Biochemist: The target is an IPT/TIG domain-containing protein from an Actinomycetes bacterium, possibly just one domain of it, and the binder is a nanobody.

Target: MEITATREGYATLALLSPATARIHDNVLEPKVALDREKVRAGAKLTVTGAGLTPGDAYALRLWPDELASAVADEFGEIRVRVAIPAAAELGERRIKLVAPDGTVLTATVEVLPAER

Starting nanobody: QVQLVESGGGLVQAGDSLRLACAASGITDDIFAMGWFRQAPGKEREYIARISWVFGNTYYADSVKGRYTISRDNAKNTAYLQMNSLKPEDTANYYCAAIDYPGNSTEAGNWDYWGQGTQVTVSS

Structure prediction before any mutation:
Amino acid sequence: MEITATREGYATLALLSPATARIHDNVLEPKVALDREKVRAGAKLTVTGAGLTPGDAYALRLWPDELASAVADEFGEIRVRVAIPAAAELGERRIKLVAPDGTVLTATVEVLPAER
Amino acid sequence: QVQLVESGGGLVQAGDSLRLACAASGITDDIFAMGWFRQAPGKEREYIARISWVFGNTYYADSVKGRYTISRDNAKNTAYLQMNSLKPEDTANYYCAAIDYPGNSTEAGNWDYWGQGTQVTVSS
Repeated sequence: MEITATREGYATLALLSPATARIHDNVLEPKVALDREKVRAGAKLTVTGAGLTPGDAYALRLWPDELASAVADEFGEIRVRVAIPAAAELGERRIKLVAPDGTVLTATVEVLPAER
Repeated sequence: QVQLVESGGGLVQAGDSLRLACAASGITDDIFAMGWFRQAPGKEREYIARISWVFGNTYYADSVKGRYTISRDNAKNTAYLQMNSLKPEDTANYYCAAIDYPGNSTEAGNWDYWGQGTQVTVSS
């Protein structure tokens, strides 16, 4: 008898069998990254997240503002492009990605004065 | 525009290994994920593997899990597919694909950029 594995539900099945141990190469730890270390006020910044809960809506924040909300895809990933507010406080700032359960992922960026 | 070029295909015997490469060029800054599909004669394109570009997370179809490994070299804008323990059933044209946004990527129609394919033939 030959058992044909389905493509959907793959991660759950992989956790039940040593022969599927390679499924743990999938997302394990929540992570957030920015596409640059420094950004001018008013300019765009790209935020990428992985290891997130599929289907959950994550809030992207730069206190005191919420810059965006994005839903993690079926792989637990997001990509969000946002403009840094023109009035943002300058210097070392924290970009936060906030889960529905309140878990916070943080990345640091230096906000520079806007270009003339 | 992103251009993808596959290499590494060929004729091998059952049990052999092959390593495919897919080099991306053009406007590559926005690549979100790269992946591999294959198409045997008379069949639709089959999802094989996906790698997320920033963090390198990998995902595999059940049909190849345990035998294939996808990897990437961001400095070269290149994805790789290491295929081990090849079987005649793996004979197909192998396509590299890329997307620049999140989404369900197991369906071929959801991928925007494609290579021309590289043939892998596994004889018994």

Which site are we discussing?

Structural biologist: A surface of target strands around Lys31, Thr48 and Arg79, with loops around Asp25 and Phe75. Numbering runs sequentially along each chain, without an antibody scheme. All structures and binding effects here are computed and would need experimental confirmation. The starting nanobody, our first template, has no reliable placement on the target.

Biochemist: The first trial is P102Q, in CDR3. Does it retain less affinity than the template?

Structural biologist: Yes, less is predicted. Glutamine replaces a rigid ring with a flexible polar chain, but neither version docks convincingly, so contacts cannot explain the drop.

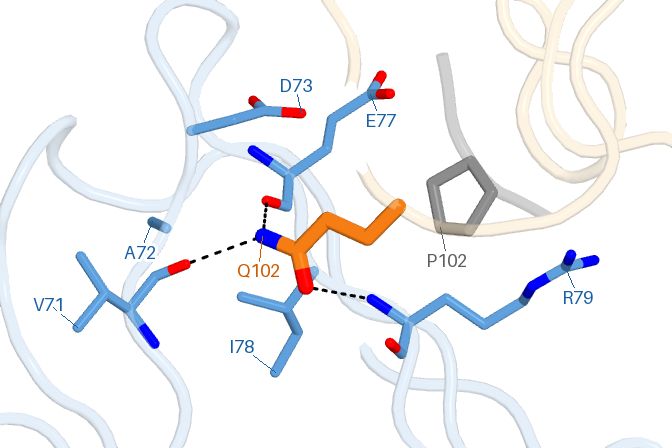
P102Q near target Asp73, Ile78 and Arg79, with the old side chain gray, the new one orange and target residues blue. Dashes in these pictures mark polar contacts in a single prediction; the text counts only contacts that most of the models share.

Biochemist: Should F32L/P102F, in CDR1 and CDR3, be avoided?

Structural biologist: Yes, predicted binding drops. One loop loses an aromatic ring and the other gains one. The placement stays uncertain, and neither mutation can be singled out.

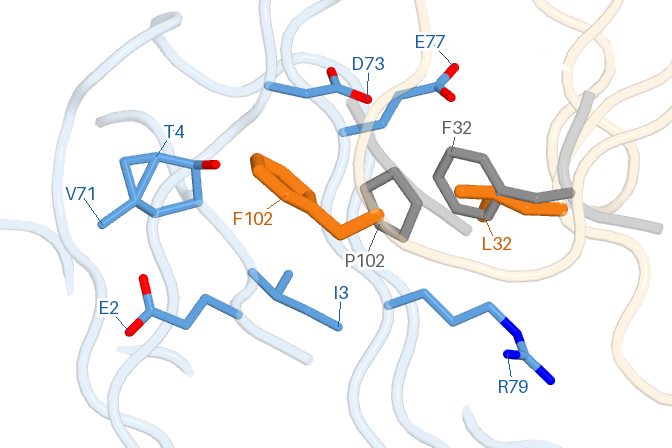
F32L/P102F near target Asp73, Glu77 and Arg79.

Biochemist: Would N57S, in CDR2, mature affinity?

Structural biologist: No, it erodes predicted affinity. Serine is shorter and still polar, and there are no dependable contacts to compare.

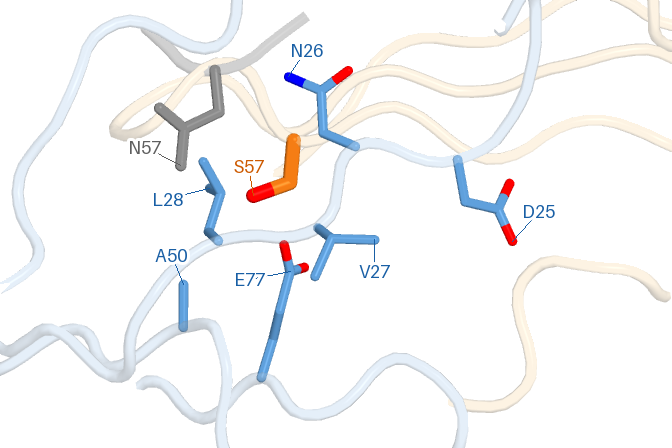
N57S near target Asn26, Leu28 and Glu77.

Biochemist: Is R50H, also in CDR2, predicted to be an improvement?

Structural biologist: No, a step backward. Histidine is shorter and mostly neutral, which may suit an acidic site less well, although the binder remains unsettled either way.

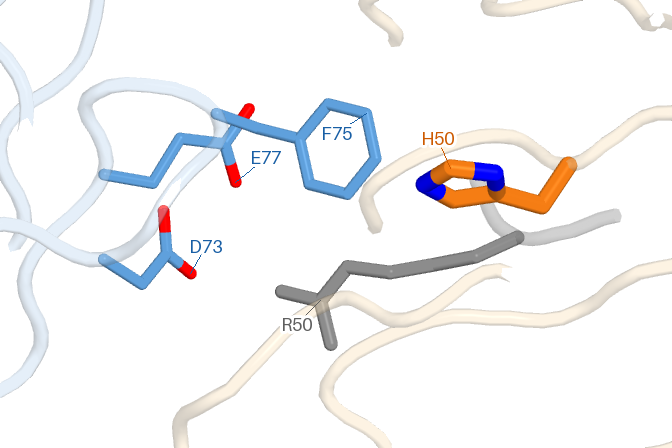
R50H near target Asp73, Phe75 and Glu77.

Biochemist: Does F55Y tighten or loosen the modelled complex?

Structural biologist: It loosens it. Tyrosine adds a hydroxyl to this CDR2 ring, but without a trustworthy placement the cause is unclear.

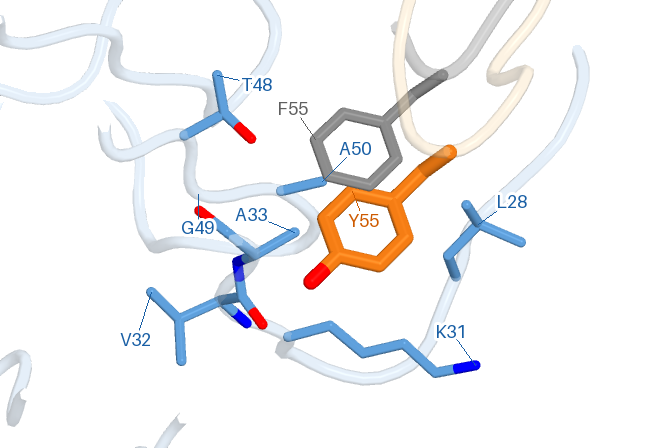
F55Y near target Lys31, Val32, Ala33 and Thr48.

Biochemist: Does N57R retain less affinity than the template?

Structural biologist: Yes, less is expected. A long, positive side chain here still leaves the docking uncertain, so the site's acidity alone is a poor guide to where arginine belongs.

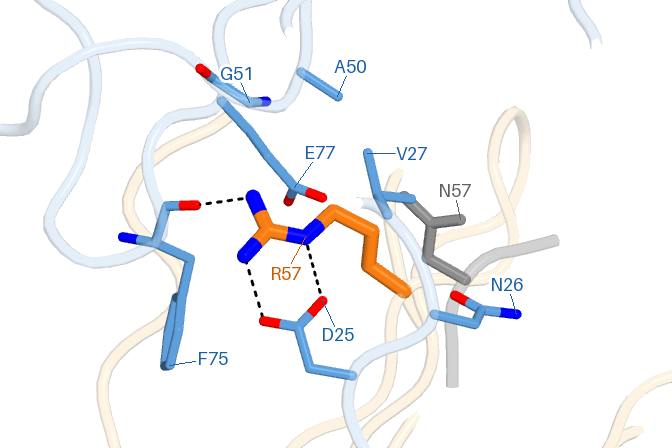
N57R near target Asp25, Phe75 and Glu77.

Biochemist: Should S105T, in CDR3, be avoided?

Structural biologist: No, it greatly boosts predicted binding. The nanobody now takes up a defined position, with its Thr105 hydrogen-bonding to target Glu74 through both backbone and side chain. Threonine keeps serine's hydroxyl and adds a methyl, which may restrict the loop to a useful shape. This becomes the template.

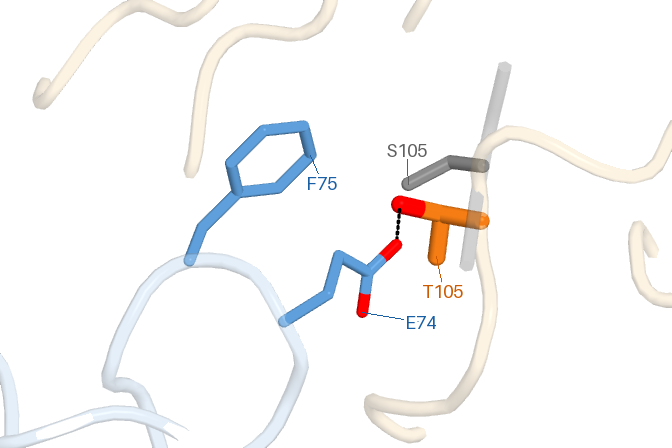
S105T near target Glu74 and Phe75.

Biochemist: Would N104S/T106L, on either side of it, mature affinity?

Structural biologist: No, predicted affinity erodes sharply, and the defined placement disappears. Binder Asn104 only grazes target Glu74, while binder Thr106 makes a backbone hydrogen bond to it and rests against target Phe75. Leucine may fit poorly there, but either mutation could be responsible.

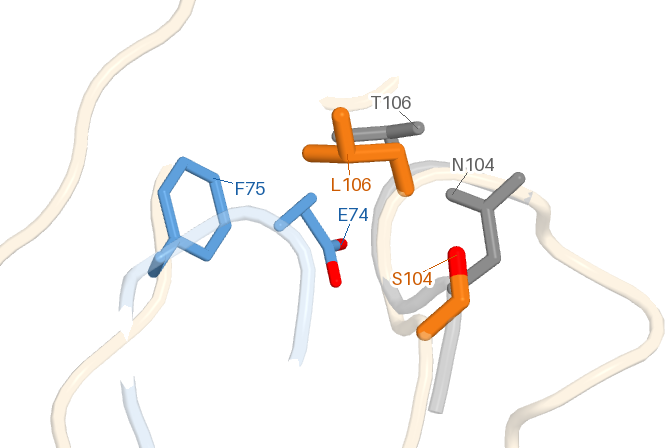
N104S/T106L laid onto the template's pose, near target Glu74 and Phe75.

Biochemist: Is Y59M/T105R predicted to improve on the template?

Structural biologist: No, it is a large step backward, with no reliable docking. In CDR2, binder Tyr59 lies against target Phe75 and Glu77 and hydrogen-bonds to the latter. Methionine lacks its ring and hydroxyl, while arginine replaces the threonine that holds target Glu74. Both losses could matter.

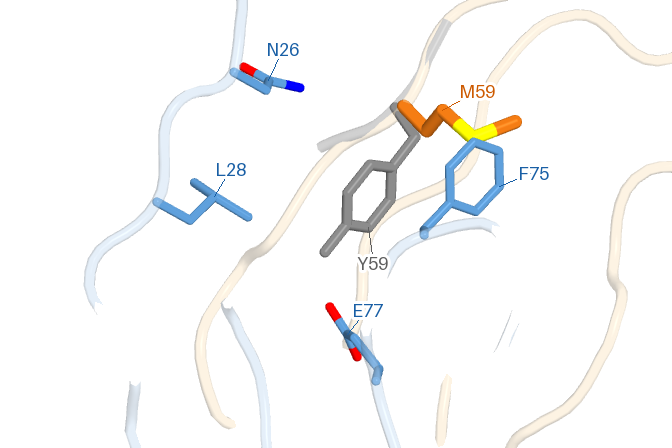
Y59M laid onto the template's pose, near target Phe75 and Glu77.

Biochemist: Does P102D tighten or loosen the modelled complex?

Structural biologist: It loosens it greatly, and the placement is lost. Binder Pro102 nestles against target Asp73, Ile78 and Arg79. Aspartate might pair with that arginine, but it also brings negative charge near Asp73. Since glutamine fares poorly too, I infer that proline's compact, rigid ring is what suits this spot.

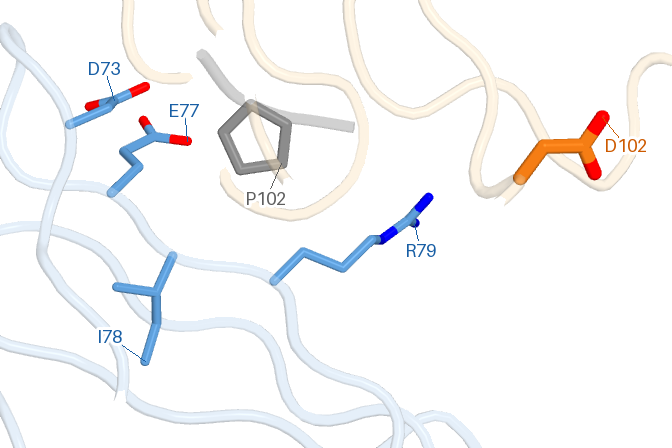
P102D laid onto the template's pose, near target Asp73, Ile78 and Arg79.

Biochemist: Does I31V/G103R retain less affinity?

Structural biologist: Yes, far less is predicted, and docking becomes uncertain. Binder Ile31 just brushes target Arg79, as binder Gly103 does target Asp73 and Glu74. Such light contacts explain little. CDR3 may need glycine's small size or flexibility, but the pair doesn't isolate that.

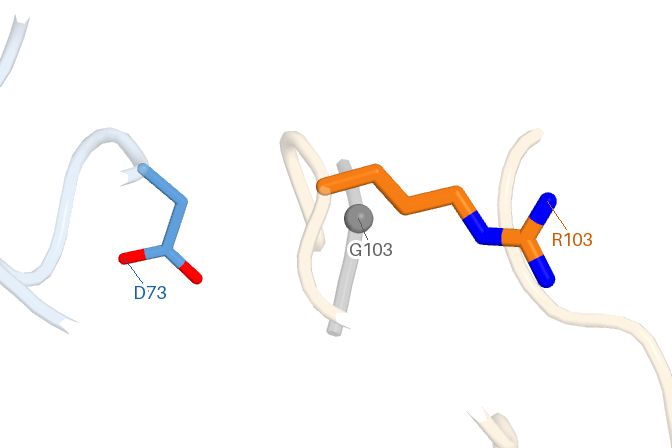
G103R near target Asp73.

Biochemist: Should D30E/Y59W be avoided?

Structural biologist: Yes, predicted binding drops steeply, leaving no dependable contacts. Binder Asp30 has a backbone hydrogen bond to target Arg79, which glutamate could in principle keep. Tryptophan is bulkier than Tyr59 and lacks its hydroxyl for target Glu77. That is a plausible cause, though the mutations come together.

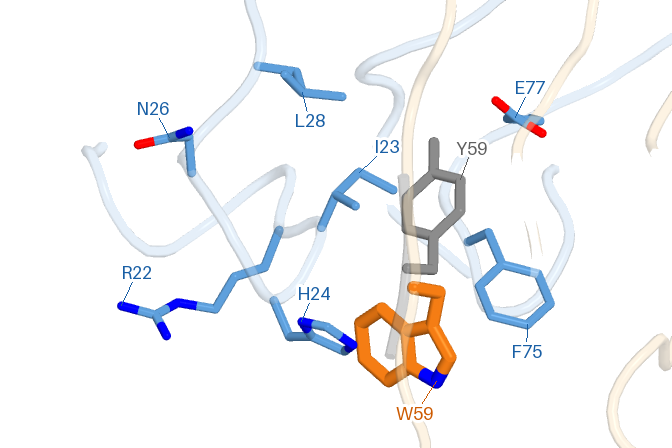
Y59W near target Leu28, Phe75 and Glu77.

Biochemist: Would R50G/N104D mature affinity?

Structural biologist: No, it severely erodes predicted affinity and unsettles the binder. Its Arg50 forms salt bridges with target Asp73 and Glu77 and leans on Phe75. Glycine can do none of this, and binder Asp104 adds negative charge near target Glu74. Both mutations probably worsen the charge match.

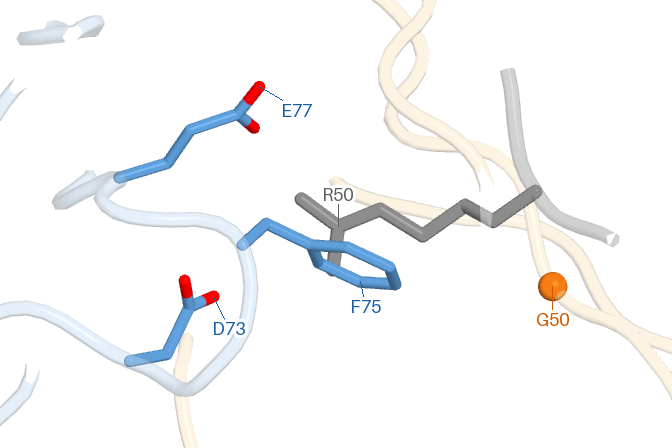
R50G near target Asp73, Phe75 and Glu77.

Biochemist: Is N57T predicted to be an improvement?

Structural biologist: No, a large step backward. Binder Asn57 sits against target Leu28, whereas the threonine variant has no convincing placement. That contact alone hardly explains so large a loss.

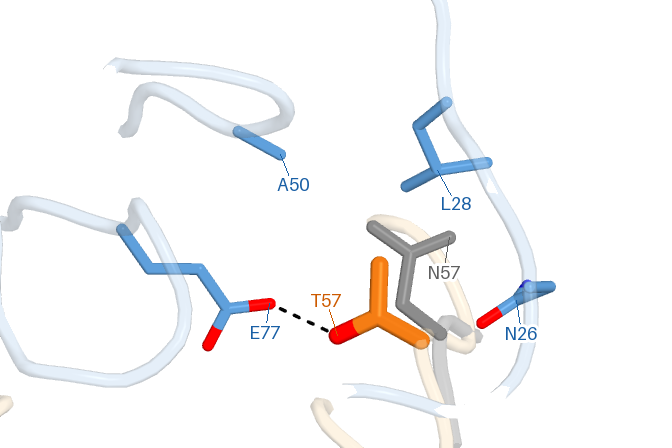
N57T near target Asn26, Leu28 and Glu77.

Biochemist: Does D30S, in CDR1, tighten or loosen the modelled complex?

Structural biologist: It tightens it. Binder Ser30 keeps the backbone hydrogen bond to target Arg79, and the nanobody shifts position. The unchanged bond doesn't explain the gain, though shedding a negative charge may help against this acidic site. The template now carries D30S/S105T.

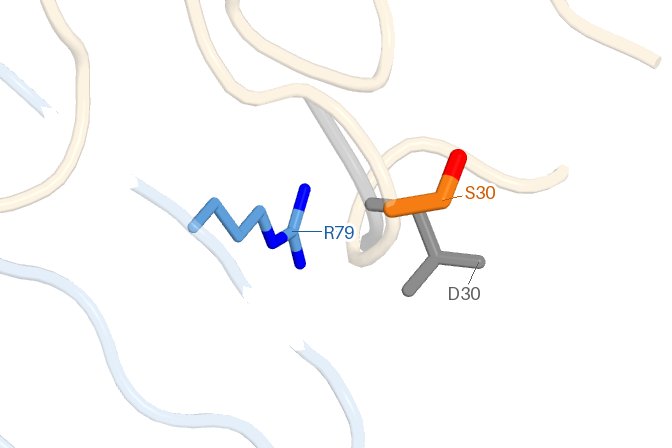
D30S near target Arg79.

Biochemist: Does N57V/Y101R retain less affinity than that template?

Structural biologist: No, it is predicted to hold more. In the template, binder Asn57 touches target Leu28 and hydrogen-bonds to Glu77; valine simply rests against Glu77. Binder Tyr101 lies against target Arg79, while its arginine replacement finds no lasting partner.

The nanobody shifts again. Its Asp29 and Gly103 gain backbone hydrogen bonds to target Arg79 and Asp73, respectively, and its Tyr60 meets target Asp25. Meanwhile, binder Arg50 gives up its salt bridge to target Asp73, and binder Tyr59 loses its contact with target Leu28 and its hydrogen bond to Glu77. The benefit may come from this reseating, and neither mutation can take sole credit. Both join the template.

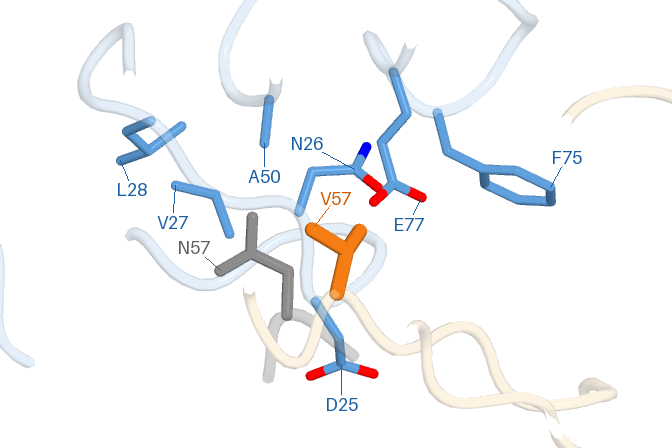
N57V near target Asp25, Leu28 and Glu77.

Biochemist: Should F32W be avoided?

Structural biologist: Yes, predicted binding drops. Binder Phe32 lies against target Glu77 and Arg79, and tryptophan keeps both while also reaching Thr48. However, binder Asp29 and Ser30 lose their backbone hydrogen bonds to target Arg79, and binder Pro102 loses touch with target Asp73. The larger ring seems to displace its neighbours, so the template stays.

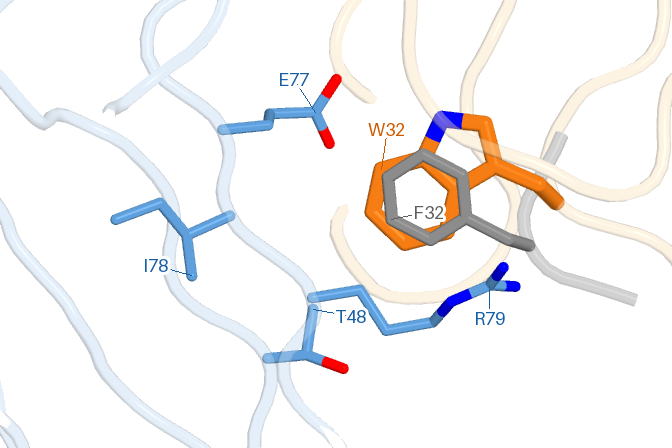
F32W near target Thr48, Glu77 and Arg79.

Biochemist: Which design comes out best overall?

Structural biologist: The one carrying D30S/N57V/Y101R/S105T. It is predicted to bind far better than the start, with moderate confidence in the interface.

Final nanobody: QVQLVESGGGLVQAGDSLRLACAASGITDSIFAMGWFRQAPGKEREYIARISWVFGVTYYADSVKGRYTISRDNAKNTAYLQMNSLKPEDTANYYCAAIDRPGNTTEAGNWDYWGQGTQVTVSS

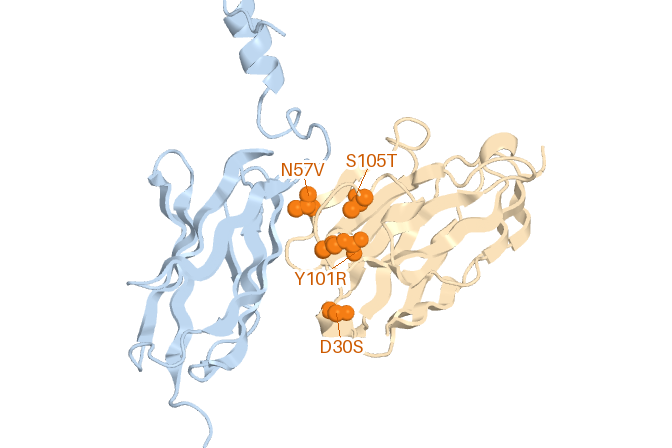
The final complex, with the target pale blue, the binder pale orange and the side chains that differ from the start as orange spheres.

Biochemist: So what does this target want from a binder?

Structural biologist: The predictions favor backbone hydrogen bonds to target Arg79, from binder Asp29, Ser30 and Asp100, and to target Asp73, from binder Gly103. Target Glu77 takes a positive partner, binder Arg50, and a hydroxyl, binder Ser52. Binder Thr58 and Tyr60 hold the loop at target Asp25.

Rings supply much of the packing. Binder Phe55 covers target Lys31 to Ala33 and Thr48 to Ala50, with binder Val54 alongside. Binder Phe32 rests on target Glu77 and Arg79, binder Tyr59 on target Phe75, and binder Pro102 on target Asp73, Ile78 and Arg79.

On the binder, the predictions also favor small, neutral serine at 30, valine at 57 together with arginine at 101, and threonine at 105, although its bonds to target Glu74 are not among the final contacts. They disfavor enlarging Phe32, adding a hydroxyl to Phe55, replacing Pro102 or Arg50, and putting serine, threonine or arginine at 57. Changing Tyr59 or Gly103 also looks risky, though that evidence comes only from paired mutations.